# Side-chain edits in a minibinder against a Streptomyces nucleotide-binding protein

The target was a nucleotide-binding protein from Streptomyces, annotated as truncated by insertion of ISSav4C. Its binding site spanned strands, helices and loops, with hydrophobic side chains among charged and polar ones. The binder was a helical protein of 78 residues.

Target sequence: MLKEIATRFRTREVRSGQVLFEAGQPVTEAYVIAHGRFTRYTAGKYGEEETIGVVTDGDQMGDEAIGQSDPLWLSSVRAETAGVVLVLPWDVVTEFTERVPSLAAHLVGLR

Starting binder: SNKSGRLTRLLEMLIEYYEELEEEGEVEDEEADELIKEYKELKKQGKEKSYRYNEVDAELILLLMEIIMEYEEEKEAQ

Co-folded model of the target and the binder:
């Protein structure tokens, strides 16, 4: 019935209030938001959060680490609603940037 | 929807490169052809925020990366 059984990405359900990742943690995967609203934030000096922005359906996270050695998350992300993220394995992305550097370098240079 | 992201730009570049290689007879992949067609149809219909569009997005990025890496590896071995 569903052809998604053979898909290359993983589907991850998230709950409202769930922290997806925290600043300083290693980037081990990238995400495409299939559905939901998420807040990007950093920790304040006294445990307060400083909101950086909101990401939602179709937005990507972890893509900024393309071409970096040992990338770390620069901000934290928390779900504000229930949702679904599509998980892309970072090892495939890393291997691509190593094997096809001209394409990956072009992408990085577009910033 | 977010108009820019490095993965979205990468996907568009992967599609362009794949289509050039396919036109030259260097690669052929039925699954990629079908997903690219669906991707373009969903974009034309204004469904860039739909769940299905995001699934196709994620799948195509990974599939095309694999196809292109295999092509480059075979080319290097020659």
């Amino acid at each position: 019935m569903l052809k998604e059984i053979a898909t290359r990405f993983r589907t991850r359900e998230v709950r409202s209030g769930q922290v997806l990742f925290e600043a300083g943690q290693p980037v081990t995967e990238a995400y495409v938001i299939a559905h939901g609203r998420f807040t990007r934030y950093t920790a304040g000096k006294y445990g307060e959060e400083e909101t950086i922005g909101v990401v939602t359906d179709g937005d990507q996270m972890g893509d900024e680490a393309i071409g970096q050695s040992d990338p770390l998350w620069l901000s934290s992300v928390r779900a504000e609603t229930a949702g679904v993220v599509l998980v892309l394995p970072w090892d495939v992305v890393t291997e691509f940037t190593e094997r096809v550097p001209s394409l990956a370098a072009h992408l990085v240079g577009l910033r | 929807s977010n108009k820019s992201g490095r993965l979205t730009r990468l996907l568009e570049m992967l599609i362009e490169y794949y289509e050039e290689l396919e036109e030259e007879g260097e690669v052929e992949d039925e699954e990629a052809d079908e997903l690219i067609k669906e991707y373009k149809e969903l974009k034309k219909q204004g469904k860039e925020k739909s769940y299905r569009y995001n699934e196709v997005d994620a799948e195509l990025i990974l599939l095309l990366m694999e196809i292109i890496m295999e092509y480059e590896e075979e080319k290097e071995a020659q």

All structures and outcomes here were computed, and no affinity was measured. Each mutant was compared with the parent sequence, the best design up to that point.

## 1. S1Y/L62I

The S1Y/L62I mutant was predicted to bind far more weakly and was discarded. Binder position 1 made no lasting contact with either side chain. In helix 3, Leu62 had lain against target Arg8, Phe9, Leu88, Pro89 and Val92, but Ile62 lost Pro89 and Val92. Isoleucine branches nearer the backbone and may have filled this patch poorly, although the edits were not separated.

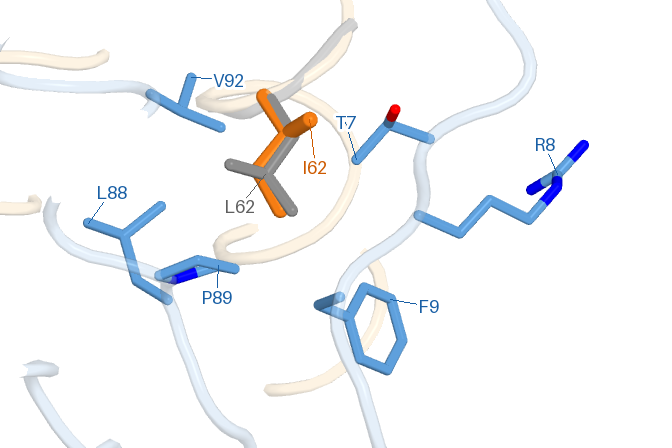
L62I, with the old side chain in gray, the new in orange, and target residues including Phe9, Pro89 and Val92 in blue. Only one of the repeated predictions is pictured each time, with dashes for its possible hydrogen bonds; the text follows the consensus of the predictions, so the two can differ.

## 2. M13L/E55I

The calculation disfavored M13L/E55I, and the parent sequence stayed. In helix 1, Leu13 kept methionine's contact with target His106 but lost Leu103. In helix 3, Ile55 removed a charge near target Glu4 and traded Phe9 for Leu86. Binder Leu62 also lost target Pro89, while Leu7 gained Leu88. Either edit could have been responsible.

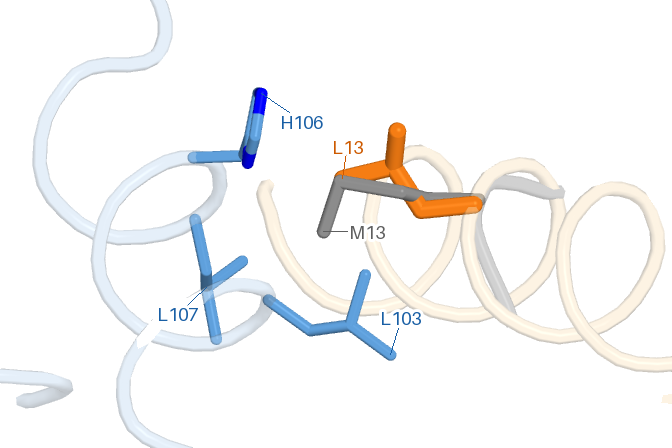
M13L beside target Leu103, His106 and Leu107.

## 3. N2K/M65K

N2K/M65K was computed to be highly unfavorable and was dropped. It could not be placed reliably on the target. Binder Asn2 had no persistent contact, whereas Met65 in helix 3 had rested on target Val93 and Phe96. A charge on that hydrophobic surface was the likelier cause.

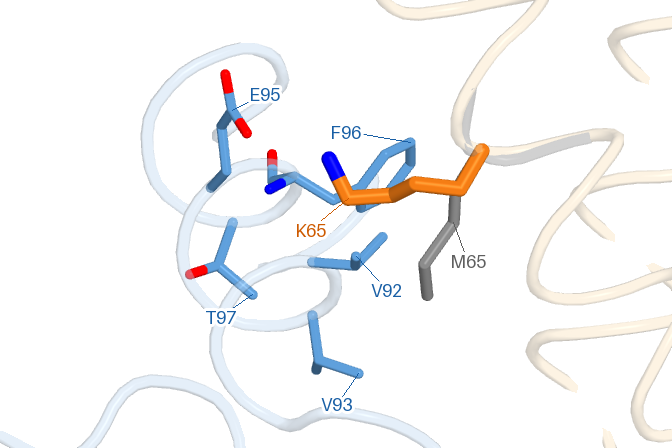
M65K laid onto the earlier design's pose, near target Val92, Val93 and Phe96.

## 4. L62S

On its own, L62S was predicted to weaken binding greatly, so leucine remained. The small, polar serine retained only target Phe9. Nearby, binder Glu59, Ile61 and Met65 lost target Phe9, Leu88 and Val93, respectively, suggesting that Leu62 seated the surrounding stretch of helix.

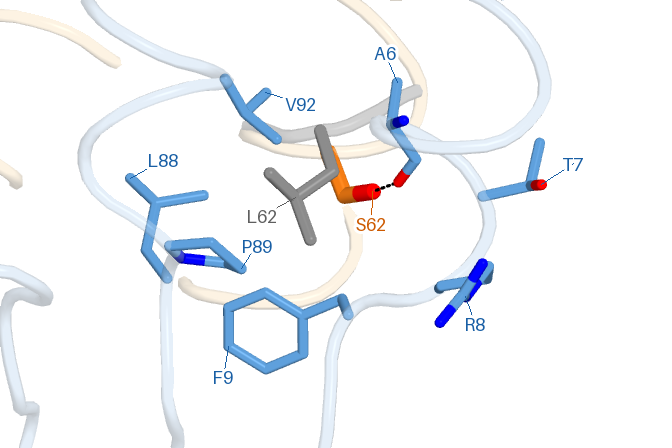
L62S among target Arg8, Phe9, Leu88, Pro89 and Val92.

## 5. L62F/E73L

L62F/E73L was expected to hurt severely and was rejected. Binder Phe62 kept target Leu88 and Pro89 but lost Arg8, Phe9 and Val92. Further along helix 3, Leu73 touched target Arg99 without glutamate's salt bridge. The mutants at position 62 together suggested a need for leucine's shape, though only serine was tested alone.

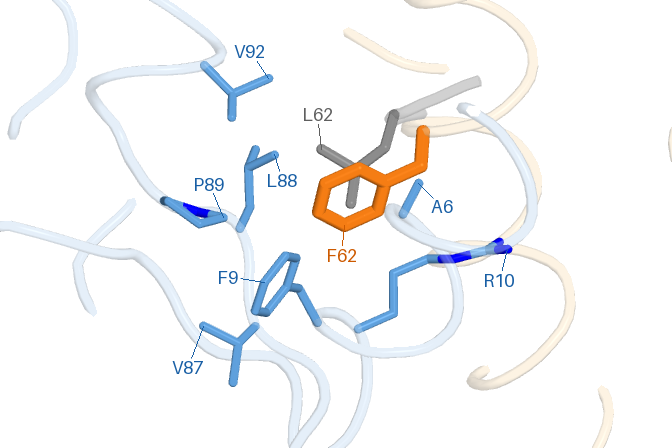
L62F with target Phe9, Leu88, Pro89 and Val92.

## 6. R6Y/R9W

The calculation strongly disfavored R6Y/R9W, which gave no dependable binding mode and was abandoned. In helix 1, Arg6 had lain along target Asp63, Glu64, Leu107 and Arg111, hydrogen bonding to both acidic residues, while Arg9 met Leu110. Paired aromatic rings may have crowded this region.

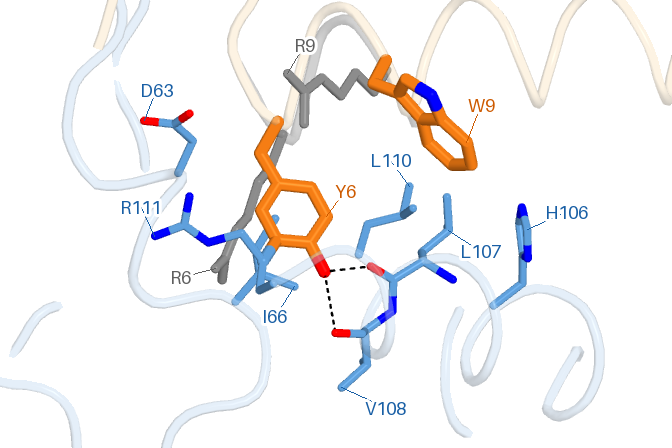
R6Y and R9W near target Asp63, Leu107, Leu110 and Arg111.

## 7. K49Q/L63E

Weaker binding was predicted for K49Q/L63E, leaving the parent sequence unchanged. Binder loop residue 49 only grazed target Asp57 before, and Asp57 and Gly58 after. In helix 3, Leu63 had leaned on target Arg8, which Glu63 scarcely reached. Binder Glu31, Glu59 and Glu66 already paired with that arginine, so another acid may have been less useful than nonpolar packing.

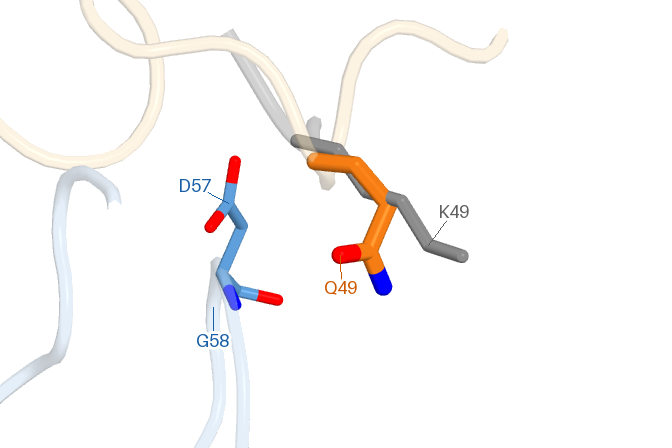
K49Q beside target Asp57 and Gly58.

## 8. A58M

A58M was computed to be roughly neutral and was not adopted. In helix 3, methionine added target Val32 and Leu88 to alanine's contacts with Phe9 and Leu86, while binder Asn54 lost target Ala34. There was apparently room for a longer side chain, but no net gain.

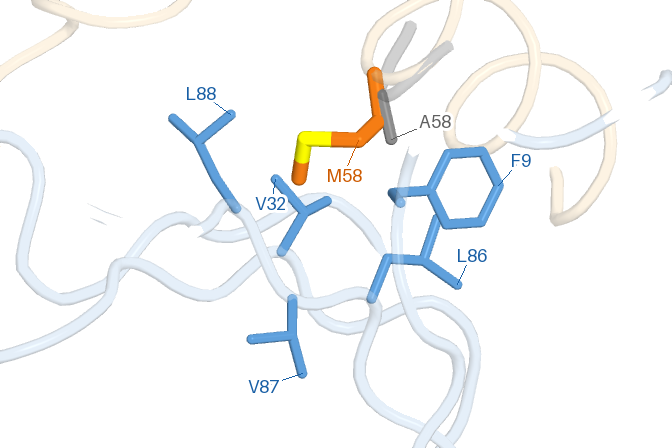
A58M among target Phe9, Val32, Leu86 and Leu88.

## 9. M13L/N54Q

M13L/N54Q was predicted to bind more tightly and became the parent sequence. Binder Leu13 left target Leu103 and only brushed His106 and Leu107. In helix 3, Gln54 lost asparagine's hydrogen bond to the backbone of target Ile33, kept Val32 and Ala34, and reached Gly58. Since M13L had also appeared in a disfavored mutant, glutamine's longer reach was a plausible but unproven explanation.

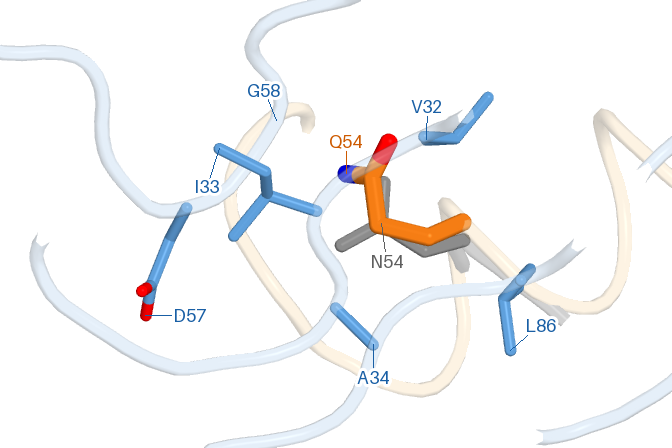
N54Q with target Val32, Ile33, Ala34 and Gly58.

## 10. S1L/L7M

S1L/L7M was computed to be unfavorable and was set aside. Binder position 1 again had no stable partner. In helix 1, Met7 kept leucine's packing against target Gln60 and Asp63, hydrogen bonded to Gln60 through its backbone, and added Ala30. These contacts did not explain the decline.

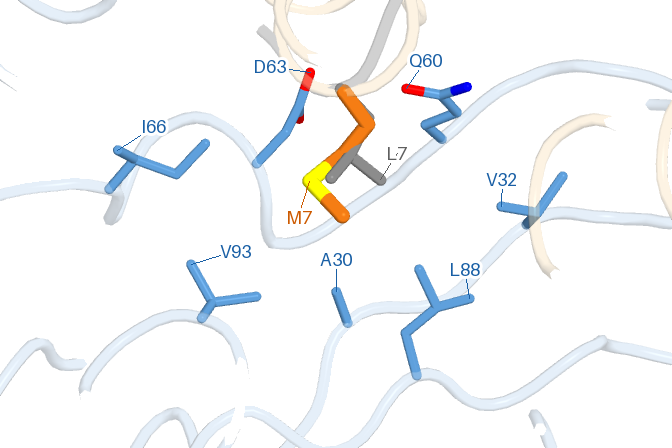
L7M near target Ala30, Gln60 and Asp63.

## 11. S4G/Y17E

The calculation favored S4G/Y17E, and both edits were carried forward. Binder loop position 4 had no sustained contact before or after, and Glu17 in helix 1 met target Leu103 as tyrosine had. The contacts offered no reason for the gain.

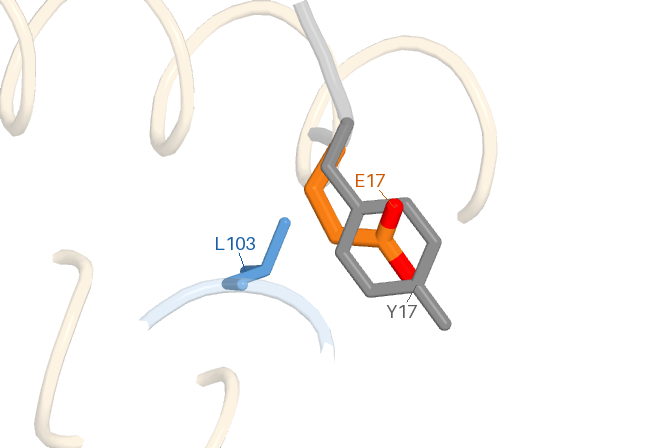
Y17E beside target Leu103.

## 12. I61V/E73W

I61V/E73W was expected to hurt considerably and was not kept. No reliable complex emerged. In helix 3, Ile61 had covered target Leu88, and Glu73 had formed a salt bridge with Arg99. Shortening the former or replacing the latter with a bulky ring could have disturbed the fit.

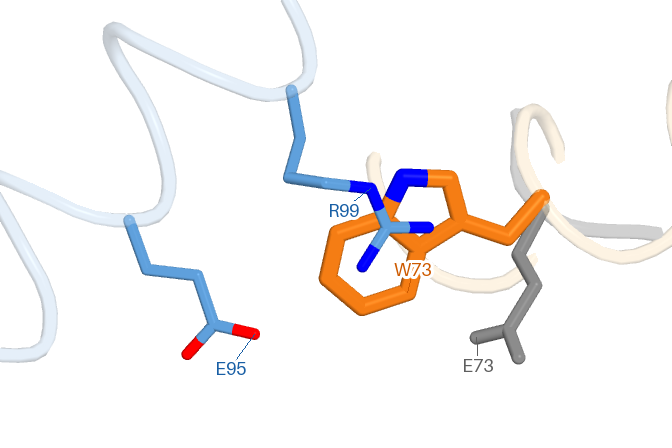
E73W laid onto the earlier design's pose, near target Glu95 and Arg99.

## 13. L7Y/E31Q

Much weaker binding was predicted for L7Y/E31Q, which lacked a trustworthy placement and was discarded. Binder Leu7 had nestled against target Gln60 and Asp63, where tyrosine may have been too large. In helix 2, glutamine removed the charge that had paired Glu31 with target Arg8. These effects could not be separated.

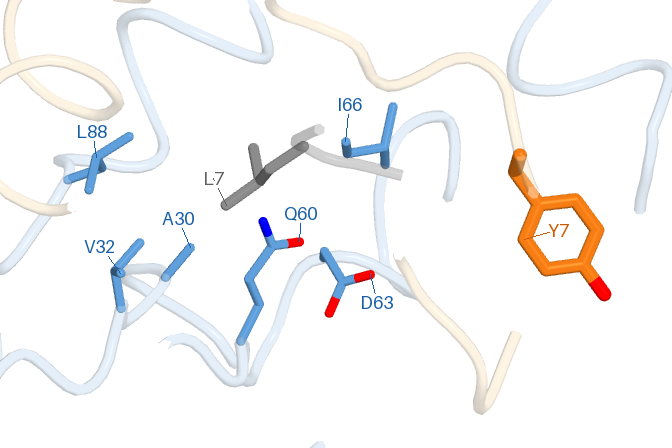
L7Y laid onto the earlier design's pose, among target Ala30, Val32, Gln60 and Asp63.

## 14. R6F

R6F left predicted binding about the same, and arginine stayed. In this parent sequence, Arg6 hydrogen bonded with target Asp63 and the backbone of Ile66. Phe6 instead lay against Asp63, Ile66, Leu107 and Leu110, perhaps offsetting those bonds with hydrophobic contact. An aromatic ring was thus tolerated here, casting suspicion on R9W or the tyrosine hydroxyl in mutant 6.

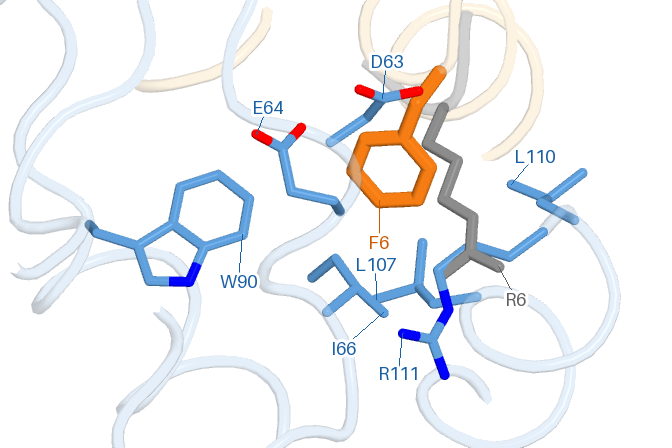
R6F with target Asp63, Ile66, Leu107 and Leu110.

## 15. E73Q

The calculation was essentially indifferent to E73Q, so glutamate was retained. A hydrogen bond replaced the binder's salt bridge to target Arg99. The charge therefore seemed dispensable, at least when a polar partner remained.

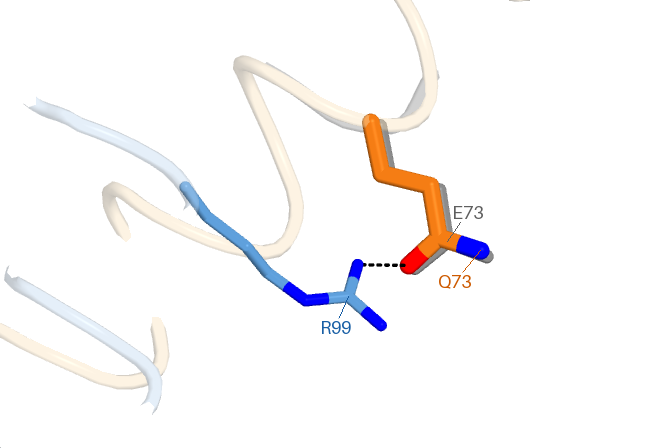
E73Q beside target Arg99.

## 16. D57F

D57F was computed to be favorable and entered the parent sequence. In helix 3, binder Asp57 had hardly reached target Gln60, whereas Phe57 settled on Val32. This isolated edit probably helped by exchanging a little-used charge for a ring covering a hydrophobic strand residue.

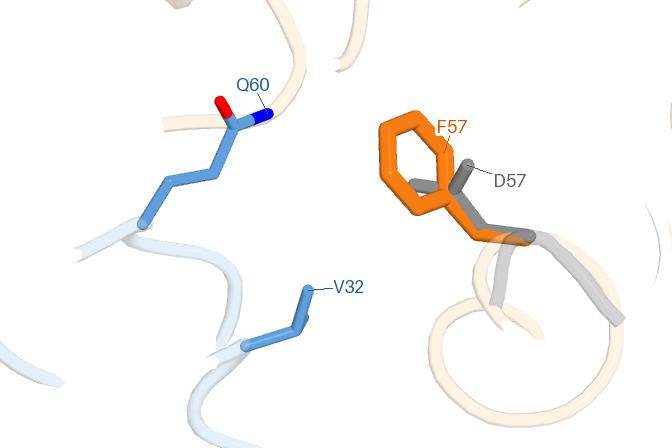
D57F near target Val32 and Gln60.

## 17. K49R

K49R made little difference to predicted binding and was not adopted. Binder Lys49 had skimmed target Asp57, while arginine hydrogen bonded to its backbone and formed a salt bridge with Asp59. Such bonds from a loop may have gained little in competition with water.

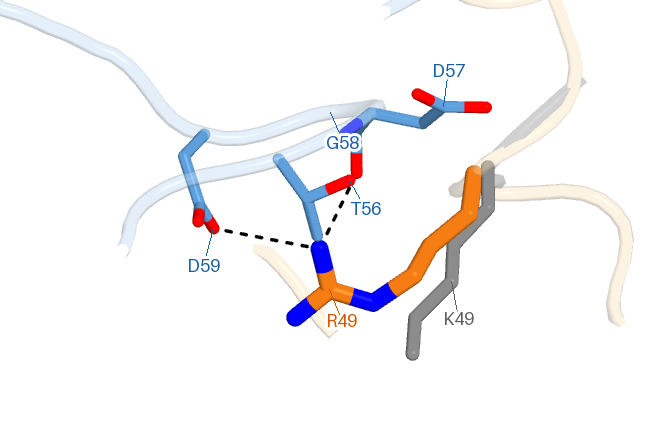
K49R with target Asp57, Gly58 and Asp59.

## What the target wants from a binder

The best design was mutant 16, carrying S4G/M13L/Y17E/N54Q/D57F. It was predicted to bind far more tightly than the starting binder, with a confidently modelled interface.

Final binder: SNKGGRLTRLLELLIEEYEELEEEGEVEDEEADELIKEYKELKKQGKEKSYRYQEVFAELILLLMEIIMEYEEEKEAQ

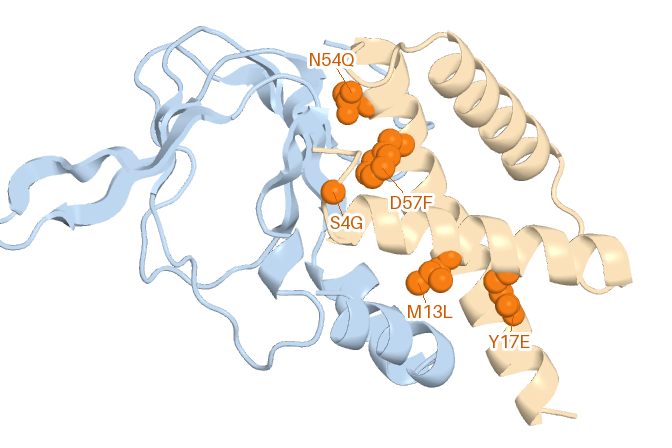
The final complex, with the target in pale blue, the binder in pale orange and the changed side chains as orange spheres.

The predictions favored a hydrophobic face on binder helix 3: leucine at 62 against target Phe9, Pro89 and Val92, methionine at 65 on Val93 and Phe96, and phenylalanine at 57 on Val32, with Ile61 covering Leu88. Binder Gln54 also lay over target Val32, although its benefit was never isolated.

In helix 1, binder Leu7 met target Gln60 and Asp63, Leu10 and Leu13 met Leu107, and Leu14 met Phe96. Position 6 accepted arginine or phenylalanine. Target Arg8 was held by binder Glu31, Glu59, Glu66 and Leu63, while target Arg99 accepted glutamate or glutamine at binder position 73.

The calculation argued most clearly against a small polar residue at binder position 62. Paired edits also cautioned against other shapes there, charges at 63 or 65, and bulky rings at 7, 9 or 73. Extra contacts from positions 49 and 58 brought no predicted advantage.